# Reading a Minibinder Against HARBI1, One Mutation at a Time

The target is the putative nuclease HARBI1 from Ostreidae, in a sequence that may be one domain of the protein.

Target sequence: MGHIAHLSNTRQDKIGFVESQYKIQSEAADIHGISQPSFSRMFMGVIDALNASLDNIIFPMGQEEILRTKEDFLRVANFPNVVGAIDGTLIPIMGMTGDDEHVFVCRKGFDAINMQGIVTADLRFTNIVCKYGGATHDAYILANSSIPEIMDQLPGGGWLLGDSGYPLRPWLMTPFLTPQAGQQEKYNASHIKTRNCVERAFGVLSPDFDVCTKQEELWPTPLQNV

Starting binder, 86 residues: MKKRDFSGVFRGDDPAEFKAFMISLTILVSALYKLLEDGPEDNRRFVVSRIEFTSRQLLDQAAERFPSPESARAIRRFRRKHLPRQ

Predicted complex (target, then binder):
């Protein structure tokens, strides 16, 4: 099975996952004698630490590699000068409580981290940002990343392909929302086909993270004597 | 990959901080691995190796800050389950 076509996207599955995450976080804090603000501070601190390691993925700035990247994308659907496809994905997490919860609640109603990635046609990541909560829009993450500076300085120029949730920039190409027949439809068809690599690189999202949230898997039974 | 100073993650030596840290790390590492489980193998390897490197550094600092036998067992259990990459 090369893809997960049967992964559940139903509202019921997502509601159940979010409720499970929220309950486990609340019960863990109560059982361990941890205040909710102290737990939230630690959780955000660990997120920042993990993201720092992901910021070390280096966007290629060598002319030979940039040219190969453009040629690889051109072979997909004749879209020229593409150096990457960009997208964000929501990683469901344990529900936060207290003052910080609004940062993590995404538009779909569950707590998440919004991970942004840039991918080449051969499905390699060239940039990852994983430090924002699910309430943060993709455009904000991009604007506050190193990517605008990288693209302004890119030898020979080029652009990223993003979905309609991104702002149009000289270095960021997005589809027409209501394409007119002819050239705009052809542009959108090429854009969609060329950008498909980032969806494949992320794989199919799975909302089923119950394995990482079970109390007994997180901490041995000594905590149950409370 | 470069070692980093994560001392700001831990404010003191309260055992409750150690537990909050271990729960947080377990949840985040597991969620990230699950997200990448069905993705391309080469991408998974690159992202996972960076997560493992940082997790090991965080666990080393936690072990230094919280040297009890109980903390040491929890860290070893985490490494065995989530950081087995040989």
């Amino acid at each position: 099975m090369g893809h997960i076509a049967h992964l559940s996207n139903t509202r019921q599955d997502k509601i159940g996952f979010v409720e499970s995450q929220y309950k486990i976080q609340s019960e863990a804090a109560d059982i361990h004698g941890i205040s909710q603000p102290s737990f939230s501070r630690m959780f955000m601190g660990v997120i920042d630490a993990l993201n720092a390691s992901l910021d070390n993925i280096i966007f290629p700035m060598g002319q030979e590699e940039i040219l190969r990247t453009k040629e690889d994308f051109l072979r997909v659907a004749n879209f020229p000068n593409v150096v990457g496809a960009i997208d964000g994905t929501l990683i469901p997490i344990m529900g936060m409580t207290g003052d910080d919860e609004h940062v993590f609640v995404c538009r779909k109603g569950f707590d998440a981290i919004n991970m942004q990635g840039i991918v080449t046609a051969d499905l390699r990541f060239t940039n990852i940002v994983c430090k924002y909560g699910g309430a943060t829009h993709d455009a904000y993450i991009l604007a506050n990343s190193s990517i605008p500076e990288i693209m302004d300085q890119l030898p020979g120029g080029g652009w990223l392909l993003g979905d309609s949730g991104y702002p149009l920039r000289p270095w960021l190409m997005t589809p027409f929302l209501t394409p007119q027949a002819g050239q705009q439809e052809k542009y959108n068809a090429s854009h969609i086909k060329t950008r498909n690599c980032v969806e494949r690189a992320f794989g199919v999202l799975s909302p089923d993270f119950d394995v990482c949230t079970k109390q007994e898997e997180l901490w041995p039974t000594p905590l149950q004597n409370v | 990959m470069k070692k980093r100073d994560f001392s700001g993650v831990f404010r003191g030596d309260d055992p409750a901080e150690f537990k909050a840290f271990m729960i947080s790390l377990t949840i985040l590492v597991s969620a990230l691995y699950k997200l990448l489980e069905d993705g391309p193998e080469d991408n998974r390897r690159f992202v996972v190796s960076r997560i493992e490197f940082t997790s090991r550094q965080l666990l080393d600092q936690a072990a230094e800050r919280f040297p009890s036998p109980e903390s040491a067992r929890a860290i070893r259990r985490f490494r065995r389950k989530h950081l087995p990459r040989q």

Every structure and every verdict on binding here comes from computation; nothing has been measured in a laboratory.

## 1. R4Q

Arg4 sits in the binder's N-terminal loop. What happens if this long, charged side chain becomes the shorter, neutral Gln?

Result: The mutation is predicted to be tolerated, with no clear change, so the starting design remains the running best. Arg4 lies against the target's Ala52, and its side chain hydrogen-bonds to the backbone of Ala52 and to Asn56. Gln4 keeps only a slight contact with Ala52. Those polar contacts probably contribute little to predicted binding, perhaps because they sit at a water-exposed edge.

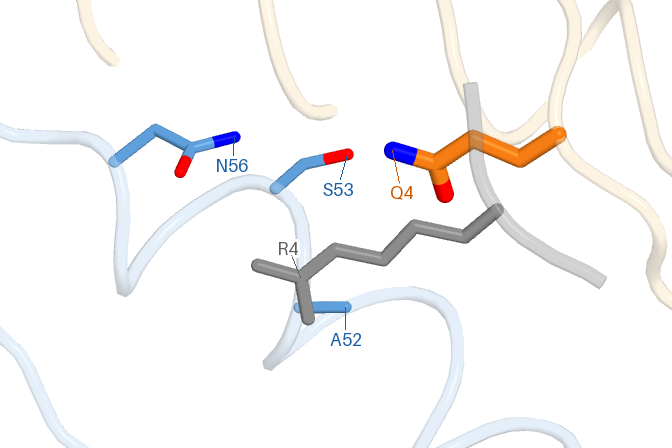
Close-up of R4Q, with the old side chain in gray, the new one in orange and target residues Ala52, Ser53 and Asn56 in blue. The close-ups each come from a single predicted structure, whose polar contacts are dashed; only those that persist from model to model count as bonds in the text.

## 2. S24F

Ser24 is on the binder's first helix, facing Phe43 and Val46 in the target's helices. Can this small residue be replaced by a large aromatic one?

Result: The mutant is a far poorer predicted binder, and the running best is unchanged. Ser24 rests against both target residues. With Phe24 the model settles on no reliable pose, so its new contacts cannot be read. Size is the likely problem: Phe is much bulkier than Ser, and the space here may be too tight for it.

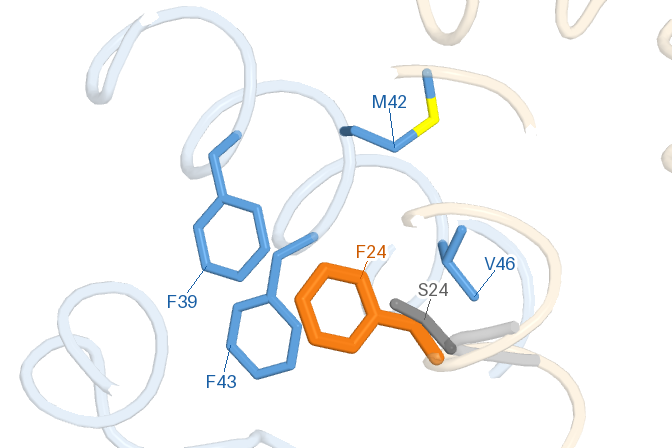
Close-up of S24F with target residues Phe39, Met42, Phe43 and Val46.

## 3. F18D and L25R

Two mutations on the first helix are made together: Phe18 becomes Asp, and Leu25 becomes Arg. How does the interface take two new charges?

Result: Predicted binding is far weaker, and the running best stays in place. Leu25 meets the target's Val46, whereas Phe18 has no lasting contact with the target. The double mutant gives no trustworthy pose. Placing charges where apolar side chains were is probably costly, but the pair cannot show which mutation does the harm.

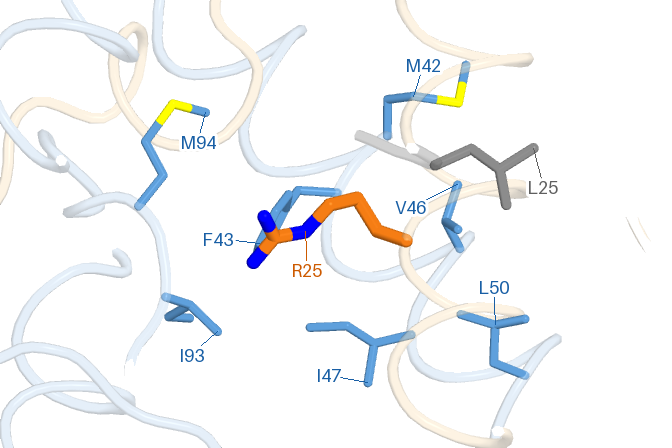
Close-up of L25R, the mutant laid onto the earlier design's pose, with target residues Met42, Phe43, Val46, Ile47, Leu50, Ile93 and Met94.

## 4. L28V

Leu28, also on the first helix, reaches four target residues: Phe43, Val46, Ile47 and Leu50. Does a slightly smaller apolar side chain serve as well?

Result: The mutation is predicted to be damaging, and the running best does not change. Leu28 fills an apolar patch on the target's helices. Val is still apolar but shorter, and the model finds no dependable pose for the mutant. The likely reason is that Val fills less of this patch.

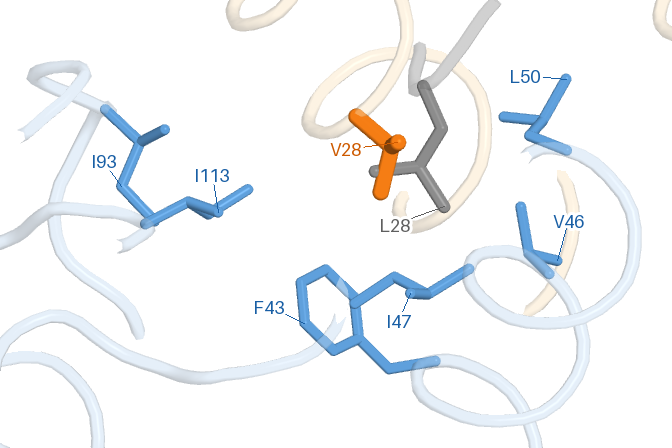
Close-up of L28V with target residues Phe43, Val46, Ile47, Leu50, Ile93 and Ile113.

## 5. I51E

Ile51 is on the binder's second helix and only grazes the target's Leu50 and Ser53. Does it matter if this residue becomes a negatively charged Glu?

Result: It matters a great deal in the prediction: the mutant is expected to be a far weaker binder, and the running best stands. No reliable pose emerges for Glu51. The slight contacts of Ile51 do not explain so large a drop. One possibility is that Ile51 helps hold the binder's own fold together, where a charge would be unwelcome.

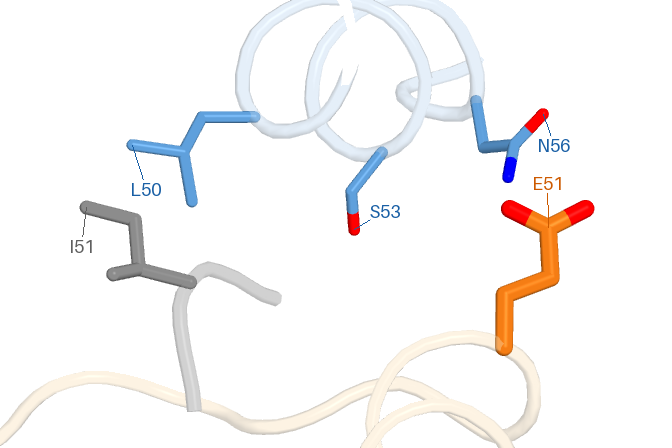
Close-up of I51E, the mutant laid onto the earlier design's pose, with target residues Leu50, Ser53 and Asn56.

## 6. P40L

Pro40 lies in the loop between the binder's first two helices, against the target's Leu123 and Ala201. Can another apolar residue, Leu, stand in for it?

Result: The mutant is a poorer predicted binder, so the running best is kept. Leu40 is apolar too, yet the model no longer yields a confident pose. Greasiness alone therefore does not seem to be enough; the rigidity that proline gives a loop may be what is missed.

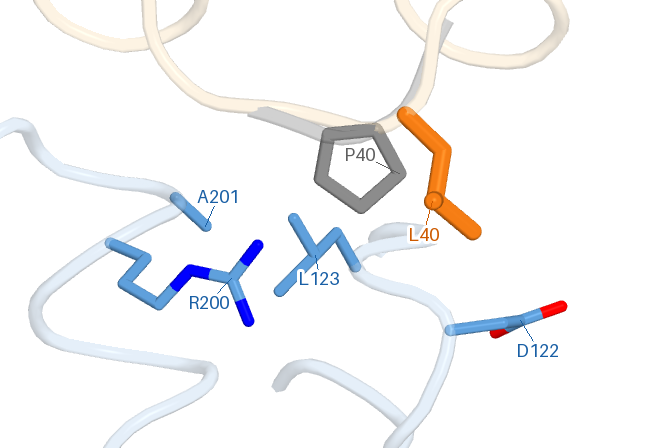
Close-up of P40L with target residues Asp122, Leu123, Arg200 and Ala201.

## 7. A20M and L35F

Two first-helix mutations come together: Ala20 becomes Met, and Leu35 becomes Phe. What do two larger apolar side chains do?

Result: The double mutant is a better predicted binder and becomes the running best. Met20 keeps Ala20's contacts with the target's Ile34, Phe39 and Met42 and adds Ser38. Leu35 meets Ile91, Met115 and Leu205; Phe35 meets Met115, Phe202 and Leu205. The pose shifts as well, and the binder's Lys34 gains the target's Phe17. More apolar surface may help, but the credit cannot be divided between the two mutations.

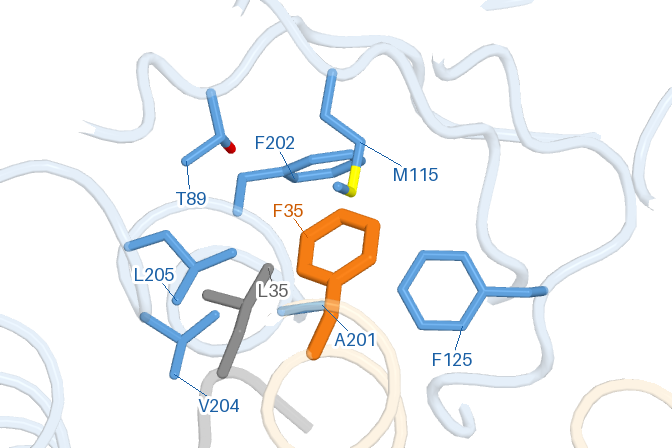
Close-up of L35F with target residues Thr89, Met115, Phe125, Ala201, Phe202, Val204 and Leu205.

## 8. L28Q and L58V

In the new running best, Leu28 also reaches the target's Ile113, and Leu58 on the second helix meets Ala49. What if Leu28 becomes Gln while Leu58 becomes Val?

Result: Predicted affinity falls sharply, and the running best holds. Neither new side chain can be placed with confidence. Gln28 would put a polar group among apolar target residues, a plausible source of trouble. The share belonging to L58V remains unknown, since it is not tried alone.

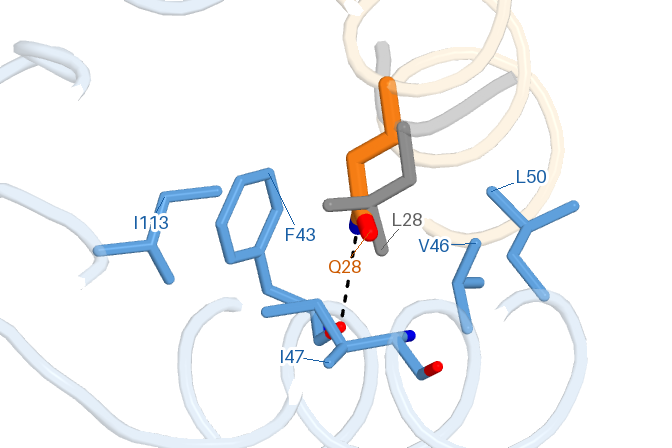
Close-up of L28Q with target residues Phe43, Val46, Ile47, Leu50 and Ile113.

## 9. V9I

Val9 sits in the N-terminal loop, against the target's Met42. Does one more carbon, as Ile, change anything?

Result: The mutation is predicted to be tolerated, leaving binding about level and the running best as it was. Ile9 still meets Met42 and adds Gly45 and Val46, while the binder's backbone at this position hydrogen-bonds to the target's Arg41. These extra contacts bring no clear predicted gain. Val and Ile are probably similar enough to be interchangeable here.

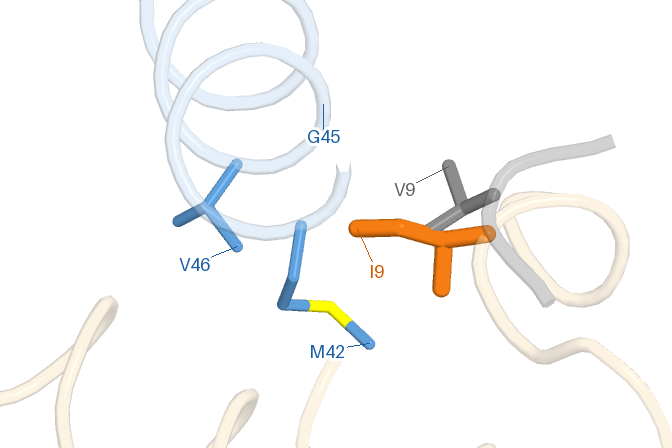
Close-up of V9I with target residues Met42, Gly45 and Val46.

## 10. I23T

Ile23, on the first helix, touches the target's Ala28 and Phe39. What happens when it becomes Thr, which is similar in shape but partly polar?

Result: Predicted binding is stronger, and this mutant becomes the running best. Thr23 keeps Phe39 but loses Ala28, so the contacts do not explain the improvement. Perhaps the position is partly open to water, where Thr's hydroxyl would be more at ease than a fully apolar side chain.

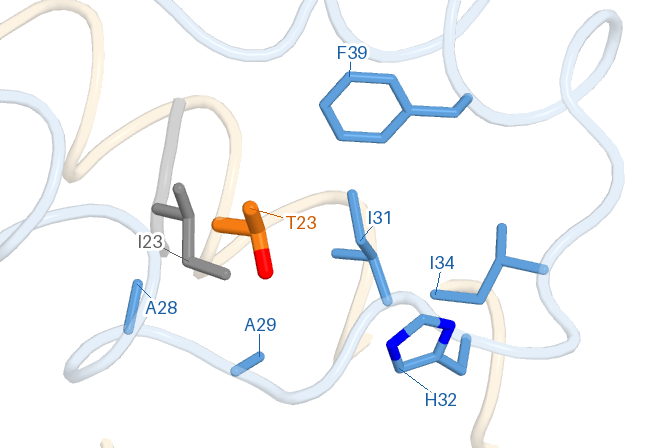
Close-up of I23T with target residues Ala28, Ala29, Ile31, His32, Ile34 and Phe39.

## 11. G39A

Gly39 is in the loop just before Pro40 and has only slight contact with the target's Ala201 and Gly203. What does adding a single methyl group do?

Result: The mutation is predicted to be advantageous, and the mutant is the new running best. Ala39 now rests against the target's Phe202. Elsewhere, the binder's Phe6 gains Ala52, Ile27 gains Met94 and Asn43 gains Ala201. The small apolar methyl probably suits the aromatic Phe202.

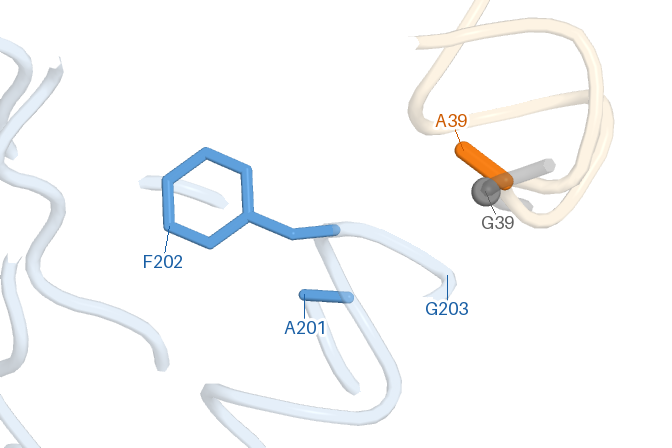
Close-up of G39A with target residues Ala201, Phe202 and Gly203.

## 12. F10L and K19E

Phe10 in the N-terminal loop meets the target's Met42, and Lys19 on the first helix meets Ile34. What if Phe10 becomes Leu and Lys19 becomes Glu in the same mutant?

Result: The pair is predicted to be tolerated, with no clear change, so the running best remains. Both new side chains only brush their old partners. The binder's Glu17 gains Met42, while Val9 loses it and Phe6 loses Ala52. The reversed charge at 19 may matter little because its target neighbor, Ile34, is uncharged.

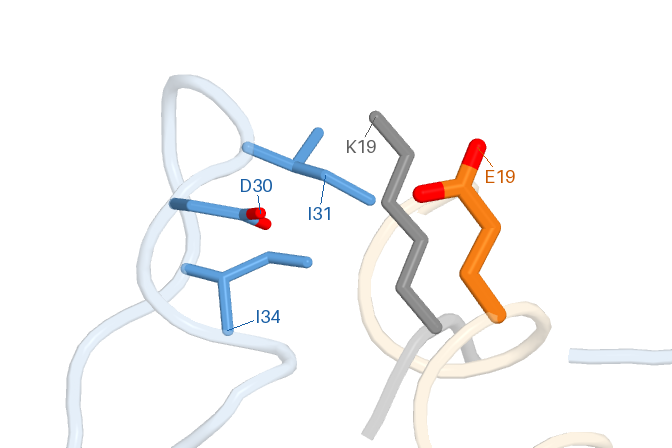
Close-up of K19E with target residues Asp30, Ile31 and Ile34.

## 13. P40T

Pro40 now lies against the target's Arg200 and Ala201. Does small, polar Thr fit this loop position?

Result: The mutant is expected to be a weaker binder, and the running best is unchanged. Thr40 has only faint contacts with Leu123, Arg200 and Ala201. The binder's Asn43 also loses Ala201, though Arg4 regains a side-chain hydrogen bond to the backbone of Ala52. Thr, like Leu before it, lacks proline's rigid ring, which may be why neither replaces it well.

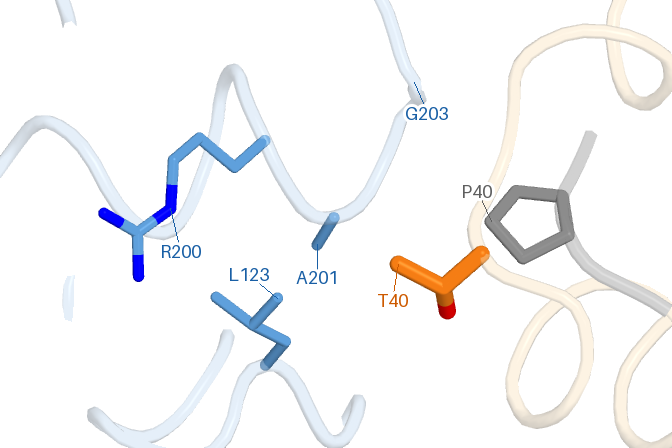
Close-up of P40T with target residues Leu123, Arg200, Ala201 and Gly203.

## 14. S30R

Ser30, on the first helix, just grazes the target's Phe17 and Gln21. Can a long, positively charged Arg take its place?

Result: Predicted affinity neither rises nor falls clearly, and the running best stays. Arg30 makes no lasting contact. Nearby, the binder's Ile27 loses Gln25 and Met94, and Lys34 loses Phe17. Arg30 probably stays in water, which would make the swap cheap.

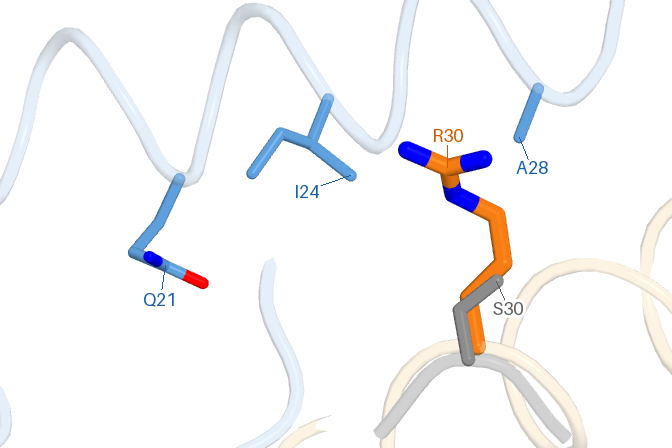
Close-up of S30R with target residues Gln21, Ile24 and Ala28.

## 15. M20F

Met20 touches the target's Ile34, Ser38, Phe39 and Met42. Would an aromatic ring do the same job?

Result: The mutant is predicted to bind about as well, so the running best is kept. Phe20 retains all four contacts and adds Ile31; the binder's Phe6, however, loses Ala52. Both side chains are large and apolar, which is probably what counts here.

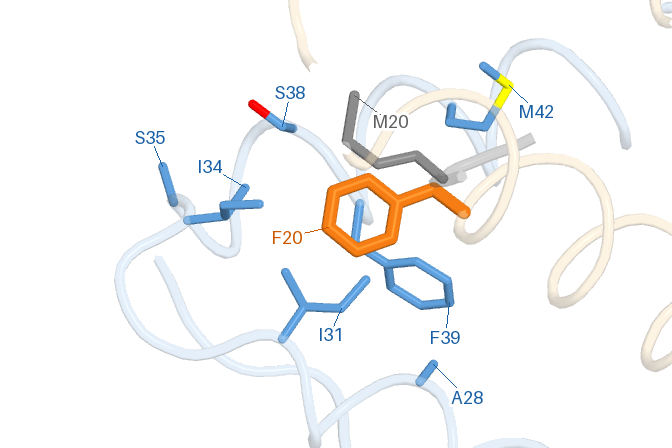
Close-up of M20F with target residues Ala28, Ile31, Ile34, Ser35, Ser38, Phe39 and Met42.

## 16. D38E

Asp38, in the loop after the first helix, has a slight contact with the target's Gly203. Does lengthening the side chain while keeping its charge have an effect?

Result: The mutation is predicted to be tolerated, and the running best does not move. Glu38 brushes Thr10 as well as Gly203. The binder's Arg50 loses a hydrogen bond from its backbone to Ser53, without a clear predicted cost. The unchanged charge fits this mild outcome.

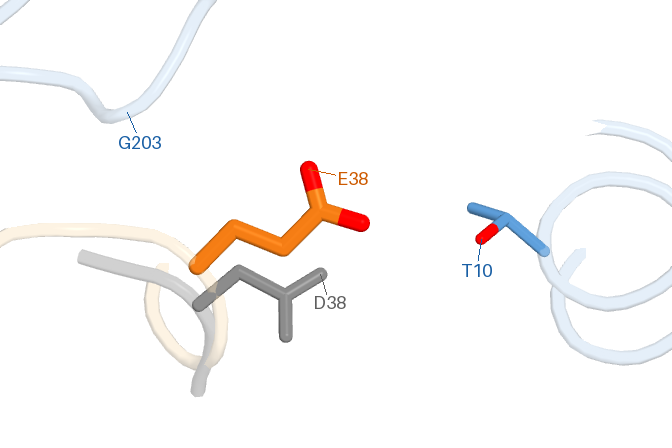
Close-up of D38E with target residues Thr10 and Gly203.

## 17. F21Y and S24L

Phe21 meets the target's Met42 and Val46, close to where Ser24 meets Phe43 and Val46. What if Phe21 becomes Tyr and Ser24 becomes Leu?

Result: The double mutant is a poorer predicted binder, and the running best stands. Tyr21 keeps both contacts. Leu24 keeps Phe43, gains Phe39 and Met42, and loses Val46. The pose shifts, and the binder's Thr23 loses Phe39. Leu24's bulk may be the trouble, as with Phe24 earlier, but F21Y is not separated from it.

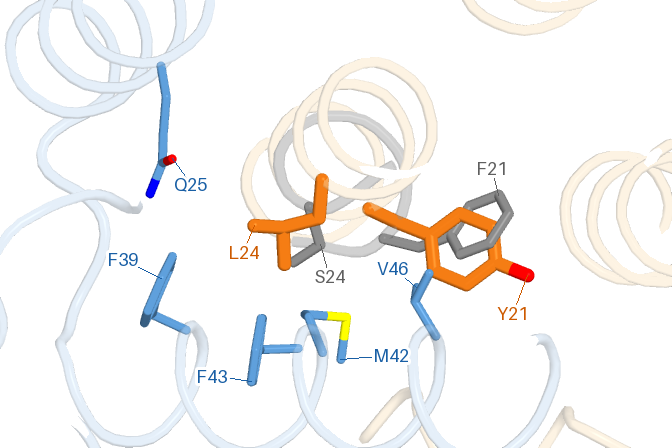
Close-up of S24L and F21Y with target residues Gln25, Phe39, Met42, Phe43 and Val46.

## 18. F35L

Phe35, near the end of the first helix, now meets the target's Lys14, Thr89, Ile91 and Phe202. What happens if Leu returns here?

Result: Predicted binding is about the same, so the running best is retained. The pose shifts, and Leu35 meets Met115, Phe125, Ile128, Phe202 and Leu205 instead. Either apolar side chain probably finds enough apolar surface in this region.

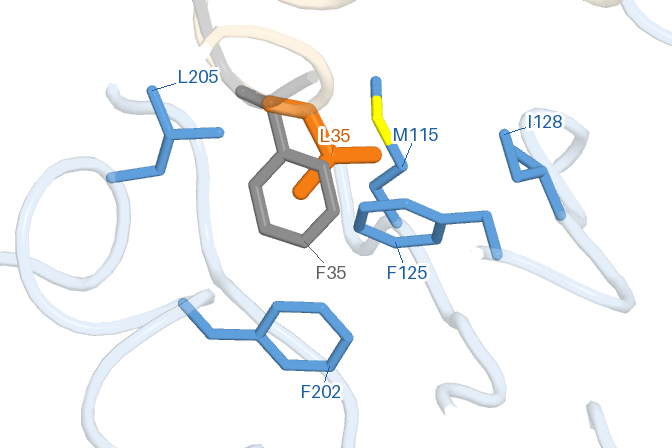
Close-up of F35L, the old binder laid onto the new pose, with target residues Met115, Phe125, Ile128, Phe202 and Leu205.

## The best design

The overall best is the G39A mutant, which carries A20M, L35F, I23T and G39A. It is predicted to be a far stronger binder than the starting design, and its modelled interface is confident.

Final sequence: MKKRDFSGVFRGDDPAEFKMFMTSLTILVSALYKFLEDAPEDNRRFVVSRIEFTSRQLLDQAAERFPSPESARAIRRFRRKHLPRQ

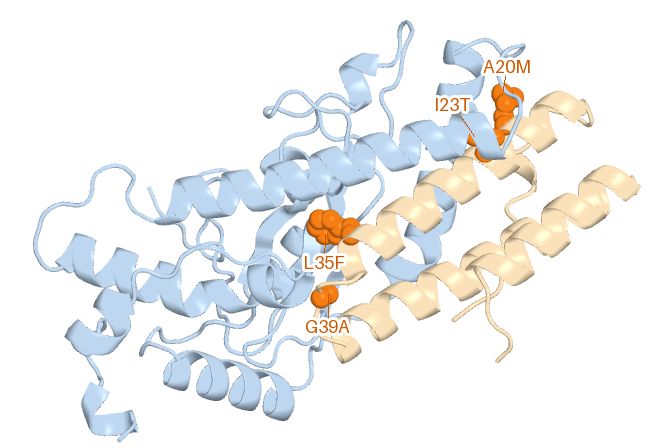
The whole final complex, with the target in pale blue, the binder in pale orange and the side chains that differ from the start as orange spheres.

## What this target wants from a binder

The predictions favor a first helix that lays apolar side chains on the target's helical surface around Phe39, Met42, Phe43, Val46 and Leu50. Position 28 is the most demanding: keep Leu, since Val is predicted to be worse and Gln, tested alongside L58V, far worse. Position 24 favors small Ser over Phe, and probably over Leu. Leu25 is best left apolar, though the evidence against Arg comes from a double mutant.

Position 20 accepts Met or Phe. Met arrives with L35F, so its own benefit is unproven, and Leu and Phe later prove about equal at 35. At 23, Thr is favored over Ile. In the loop, Ala is favored over Gly at 39, and Pro40 should stay, as both Leu and Thr are predicted to weaken binding.

Avoid a charge at position 51, even though Ile51 hardly meets the target. Positions 4, 9, 30 and 38 tolerate the changes tried, as do 10 and 19 when changed together; they leave room for adjustment, with little predicted gain so far. On the second helix, Asn43, Phe46, Arg50 and Thr54 also meet the target in the final model, but they are never varied, so their importance remains open.